# Substitutions in a minibinder against Deinococcus radiodurans uridine kinase

The target was uridine kinase from Deinococcus radiodurans.

Target sequence: MSGPGTPFVIGVAGGSGSGKTTVTRRVIETVGREGVAVLNQDNYYRDQSDIPFESRLHTNYDHPAAFDWALLREQLDALLAGVPIEMPEYDFTQHTRAAHTTRVLPGRVVVLEGFFALYDEELRSRMGLKVFVDADADVRFIRRLLRDTQERGRTPESVIEQYLGFVRPMHLSFVEPTKRYADVIIPHGGMNEPALDMLAARIRVMAQRD

Starting binder sequence: GIPPEYSPETQRLLRDAIRFAENIPTDDPAFMRKWAKYFLRSTGPLFGLDLSEKRKDEFAKFVVEEALEAKRARRAAEQ

Predicted starting complex, target first:
Amino acid sequence: MSGPGTPFVIGVAGGSGSGKTTVTRRVIETVGREGVAVLNQDNYYRDQSDIPFESRLHTNYDHPAAFDWALLREQLDALLAGVPIEMPEYDFTQHTRAAHTTRVLPGRVVVLEGFFALYDEELRSRMGLKVFVDADADVRFIRRLLRDTQERGRTPESVIEQYLGFVRPMHLSFVEPTKRYADVIIPHGGMNEPALDMLAARIRVMAQRD
Amino acid sequence: GIPPEYSPETQRLLRDAIRFAENIPTDDPAFMRKWAKYFLRSTGPLFGLDLSEKRKDEFAKFVVEEALEAKRARRAAEQ
């Protein structure tokens, strides 16, 4: 539990398409946008500018080694110390870190959102609340299929091959087991209003600390 | 078991690859072999590995053999 004046850290994990963003939105609605700092883990993939573009095209983004954990830990610690950060942005067309950053100001609450949010022990040790958003694998796959075919120019066949070969095995090996670290498991994702209400009530208490 | 002639880093990646391959919902050896080679290409560089084509072929063959054996054992246990 963080002491007085120290931001309250919430980790929000779950598979791709699980509804993690809905939980993060609820935190913002509960605390107020100016009181919440959000770290989107998808921004923290490693800088690959020093390798050829053709090599970057094959990067396994579903593996935990693809993330810059050191930077993420450093920036979380800075926010906890009341220091603004320059959160990286990732360019998925160039498969490397973008030239631009997003300035993130300290808040009374920090949300770390990502399918690997509960993976790193050091990050977990800083969290006052660990949430795993659980959604059925078929629902998550359908959401991914629709997004990738409609928005990213992928064929259904290529999405299926990627899912069977990488997304599902990596999820089962690295994401799903982190559920055991969760303080709260939210089944049905953003459709679980009672669970979201309970979460909001807890966050309201933690964010107001008189 | 894992061939001892591989480096410790390669052995770690091999163990992970076998574990991942066990969770692929197909027993098609050709698919699994393609997967294993692509996994090594996509994930190996994250660990600083740059294996020869011969070593990549050996890696893929071993992953397929071990994963299929594990899948068969799991199905037998579910009977």

All structures and effects on binding described here were computed rather than measured.

## W35G

Against the starting design, W35G likely won on binding by a large margin. In binder helix 2, W35 had lain against target G165 and F166 and hydrogen-bonded to the G165 backbone, whereas glycine only grazed G165. Helix 1 contacts also shifted: binder D16 reached target F174, binder R19 gained a backbone hydrogen bond to target S173, and binder F20 left target S173 and F174 for F166. Binder N23 lost its backbone hydrogen bond to target R168. Removing the indole may have let the binder settle differently. This variant became the baseline.

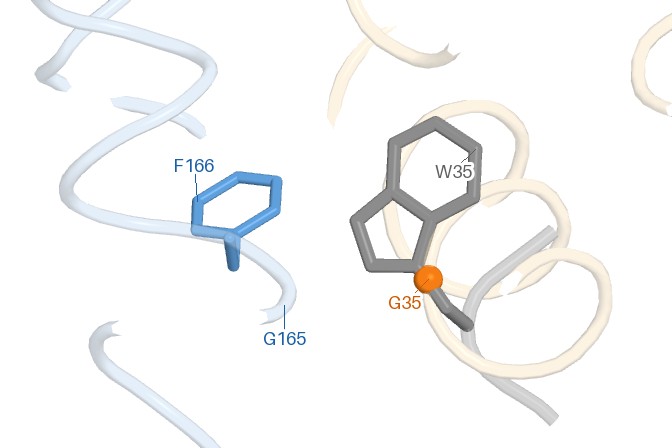
W35G beside target G165 and F166, with the old side chain in gray, the new residue in orange and target residues in blue. Only one of the repeated predictions is pictured each time, with dashes for its possible hydrogen bonds; the text goes by what most predictions agree on, which may be fewer bonds.

## R19I

For the R19I variant, predicted binding persisted essentially unchanged. Isoleucine in helix 1 lost arginine's contact with target F174 but kept the packing and backbone hydrogen bond with S173. A main-chain bond needs no particular side chain, which may explain the tolerance. R19 was retained.

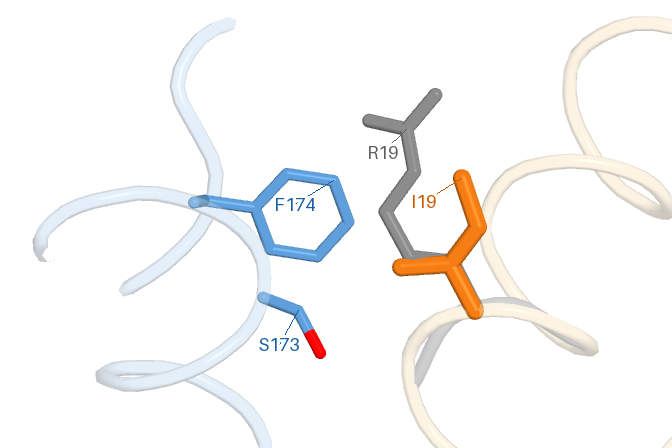
R19I with target S173 and F174.

## P25V

Modeling suggested that, upon P25V, the binder gained a little affinity. The loop proline had rested against target L164, while valine only brushed L164 and R168, so the contacts did not explain the gain. P25V was carried into the baseline alongside W35G.

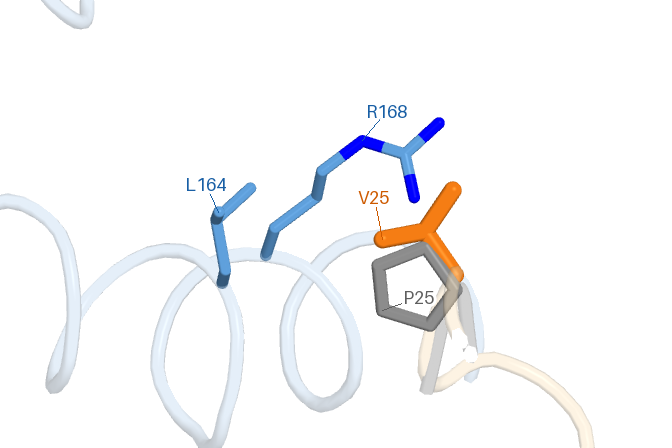
P25V with target L164 and R168.

## F31Y

Against the baseline, F31Y likely tied on predicted binding. In helix 2, F31 had touched target L164 and G165, and tyrosine kept only G165. The salt bridge from binder K34 to target E161 and the contact of binder F39 with target F166 also disappeared, at no evident net cost. The baseline stood.

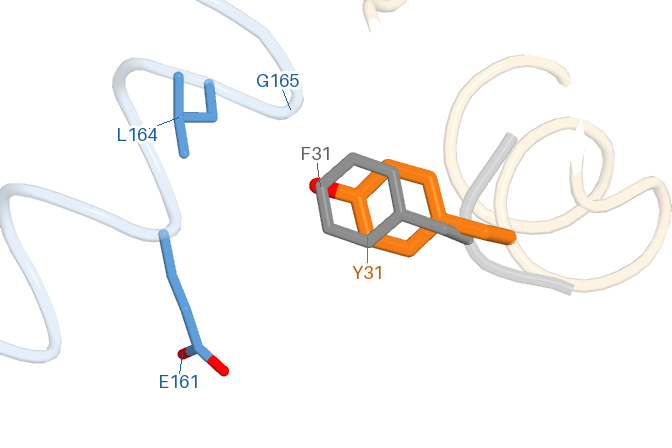
F31Y with target E161, L164 and G165.

## F31R

For the F31R variant, modeled binding stayed about the same. Arginine gave up the ring's contacts with target L164 and G165 and found no stable partner. Binder F39 lost target F166, while binder R12 gained a hydrogen bond to target Y119. The ring's packing therefore seemed dispensable or readily offset. F31 was retained.

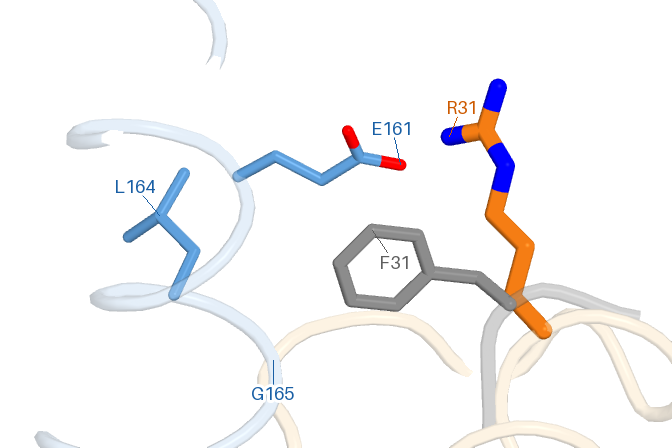
F31R with target E161, L164 and G165.

## S42T

Modeling suggested that, upon S42T, the binder retained its affinity. Like serine, threonine in helix 2 lay against target N60 and shared a main-chain hydrogen bond with it, which plausibly accounted for the tie. It also reached target H58, which binder R41 ceased to touch. The substitution was not adopted.

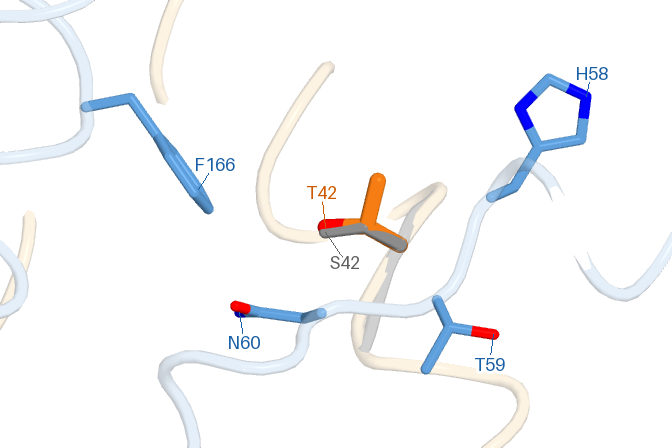
S42T with target H58, T59, N60 and F166.

## T43Y

Against the baseline, T43Y was predicted to lose heavily on binding. In helix 2, T43 had hydrogen-bonded to target N60 and touched H63. Tyrosine kept both interactions, added packing with target N60, F166 and M170, and hydrogen-bonded to the H63 backbone. However, binder S42 lost its packing and main-chain bond with target N60, and binder R41 lost target H58. The bulky ring may have pried the helix from this target loop. T43 was retained.

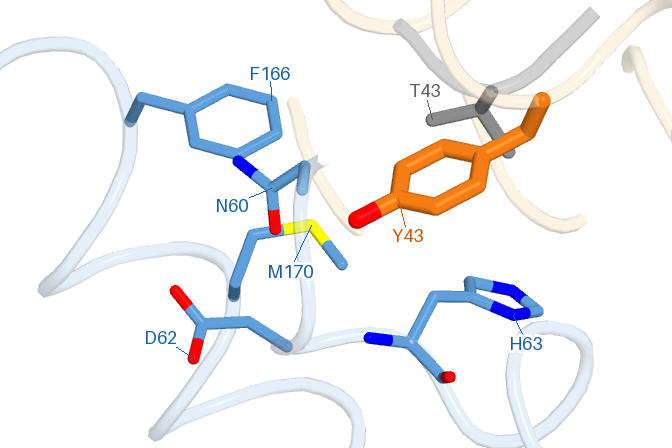
T43Y with target N60, D62, H63, F166 and M170.

## N23L

For the N23L variant, predicted binding deteriorated. Leucine in helix 1 preserved asparagine's packing with target P169 and L172 and made a backbone hydrogen bond to target R168, but it touched S173 without hydrogen-bonding to it. That hydroxyl probably suited an amide better than a hydrocarbon. Elsewhere, binder R12 bonded to target Y119 and binder R41 lost target H58. The baseline was unchanged.

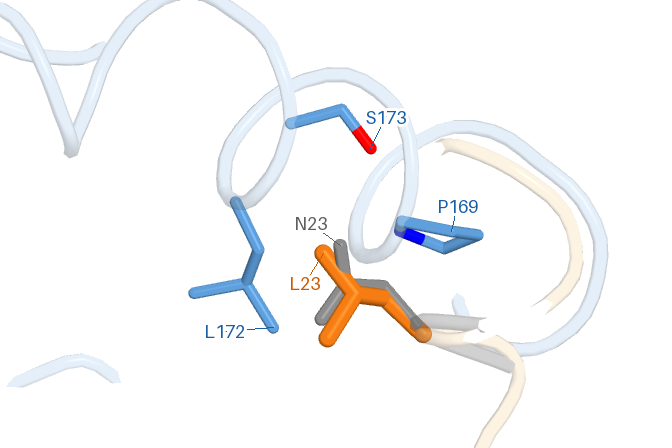
N23L with target P169, L172 and S173.

## K34L

Modeling suggested that, upon K34L, the binder lost affinity. The helix 2 lysine had formed a salt bridge with target E161, whereas leucine made no lasting contact. New contacts from binder R12 and L46 to target Y119 and N60, respectively, did not compensate. The missing charge may have mattered, although F31Y had lost the same bridge without penalty while leaving the lysine in place. K34 was retained.

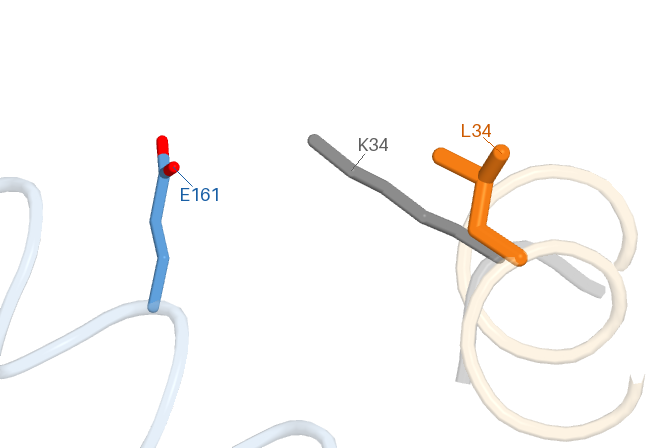
K34L with target E161.

## L46G

Against the baseline, L46G likely lost on computed binding. Binder L46, in helix 2, had covered target A65 and A66 and made a backbone hydrogen bond to target R46. Glycine only skimmed target R46 and A65, presumably leaving the small nonpolar patch exposed. Binder F39 gained target F174, and binder R41 lost target H58. The variant was set aside.

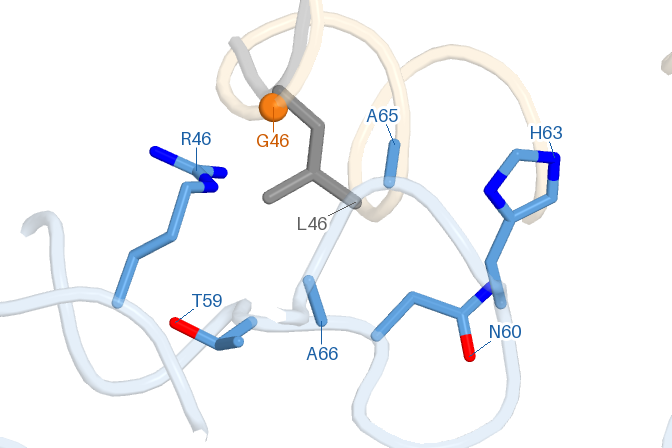
L46G with target R46, N60, A65 and A66.

## L46Q

For the L46Q variant, modeled binding deteriorated. Glutamine touched target N60 and A66 and hydrogen-bonded to the N60 backbone, and binder F39 again reached target F174. Leucine's contact with target A65 and its bond to target R46 were gone. Together with L46G, this suggested a preference for nonpolar bulk, and leucine stayed.

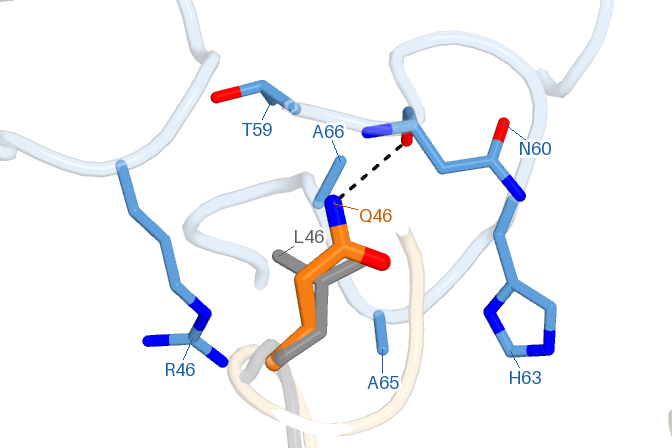
L46Q with target R46, N60, A65 and A66.

## G35W

Modeling suggested that, upon G35W, the binder gained slightly in affinity. Where glycine had scarcely reached target G165, the restored tryptophan spread across E161, Q162, G165 and F166, without its original hydrogen bond. Because removing and restoring it had both helped, its value probably depended on context, which now included binder V25 and the shifted helix 1 contacts. This variant became the baseline.

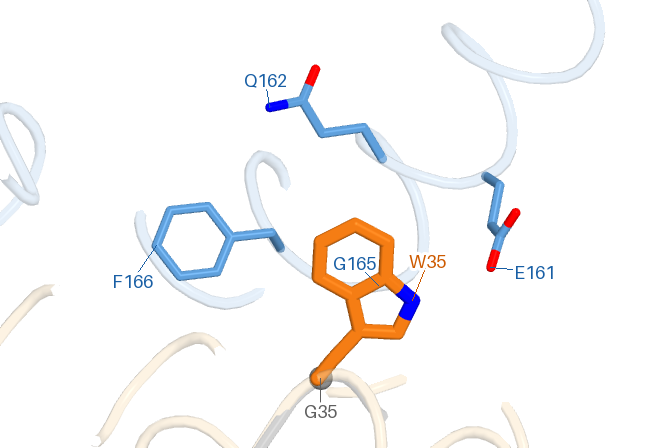
G35W with target E161, Q162, G165 and F166.

## F39I

Against the baseline, F39I was predicted to lose narrowly on binding. Isoleucine in helix 2 kept target F166 and M170 but lost H63, suggesting that the longer ring better spanned the target's helix and loop. Binder R19 lost target F174 and gained a hydrogen bond to the S173 backbone. F39 was retained.

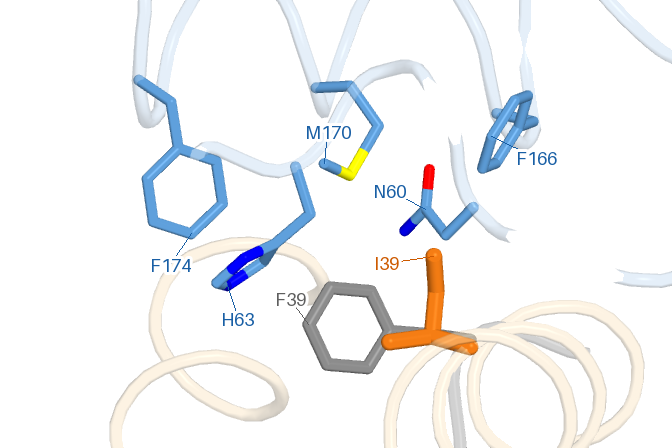
F39I with target N60, H63, F166, M170 and F174.

## D16L

For the D16L variant, predicted binding deteriorated sharply. In helix 1, D16 had hydrogen-bonded to target H63 and rested against F174. The leucine variant could not be placed reliably on the target, so its contacts were unknown. Loss of the carboxylate's bond to histidine was a plausible but unconfirmed cause. D16 was retained.

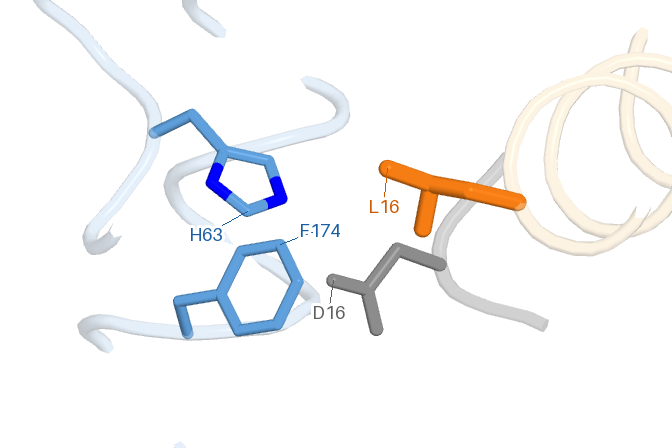
D16L with target H63 and F174.

## F31Y with W35 present

Modeling suggested that, upon F31Y in this baseline, the binder retained its affinity. Tyrosine kept target G165 but lost E161 and L164, while binder Y38 gained a hydrogen bond to target Q162. Position 31 again appeared tolerant, and the baseline stood.

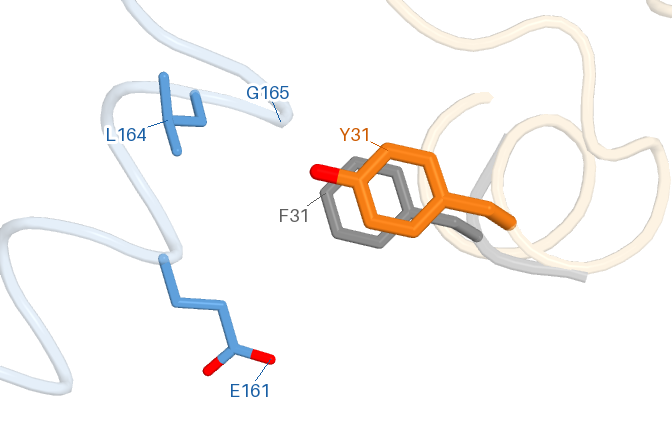
F31Y with target E161, L164 and G165.

## F20V

Against the baseline, F20V likely tied on modeled binding. Valine in helix 1 kept target P169 and M170 and exchanged F166 for F174, suggesting that a smaller hydrophobic residue sufficed. Binder I24 reached target G165, binder R19 traded target F174 for a bond to the S173 backbone, and binder L46 lost its bond to target R46. F20 was retained.

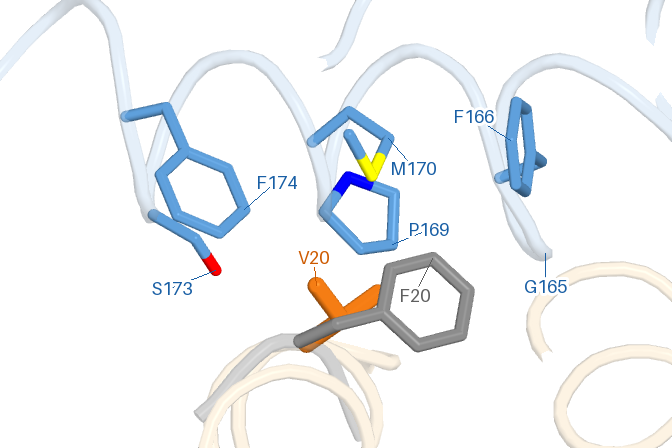
F20V with target F166, P169, M170 and F174.

## Final design and target preferences

Best design overall: GIPPEYSPETQRLLRDAIRFAENIVTDDPAFMRKWAKYFLRSTGPLFGLDLSEKRKDEFAKFVVEEALEAKRARRAAEQ

Because G35W reversed W35G, this design differed from the start only by P25V. Its interface was modeled with confidence, and its predicted binding was far better than the start's. P25V had helped only slightly alongside G35, and valine's own marginal contacts did not explain the larger net gain.

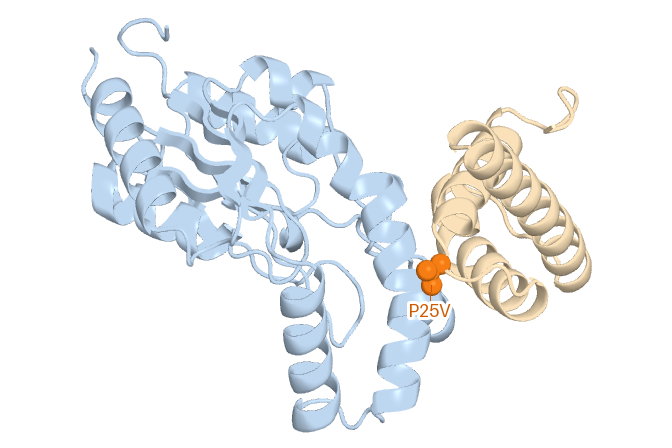
The final complex, with the target in pale blue, the binder in pale orange and the P25V side chain as orange spheres.

The predictions favored a binder that engaged both the target's N60 and H63 loop and its helical surface from E161 to F174. Near the loop, they favored binder D16 as a partner for target H63, small hydroxyl-bearing residues at binder positions 42 and 43 beside target N60, and binder L46 over target A65 and A66. Along the helical surface, they favored the amide of binder N23 at target S173, the charge of binder K34 near target E161 and, mildly, the ring of binder F39 across target H63, F166 and M170.

Valine was preferred to proline at binder position 25, and tryptophan was preferred to glycine at 35 only with that valine present. Binder positions 19, 20 and 31 tolerated the replacements tried. The predictions disfavored leucine in place of the polar residues at 16, 23 and 34, a bulky ring at 43, and glycine or glutamine at 46.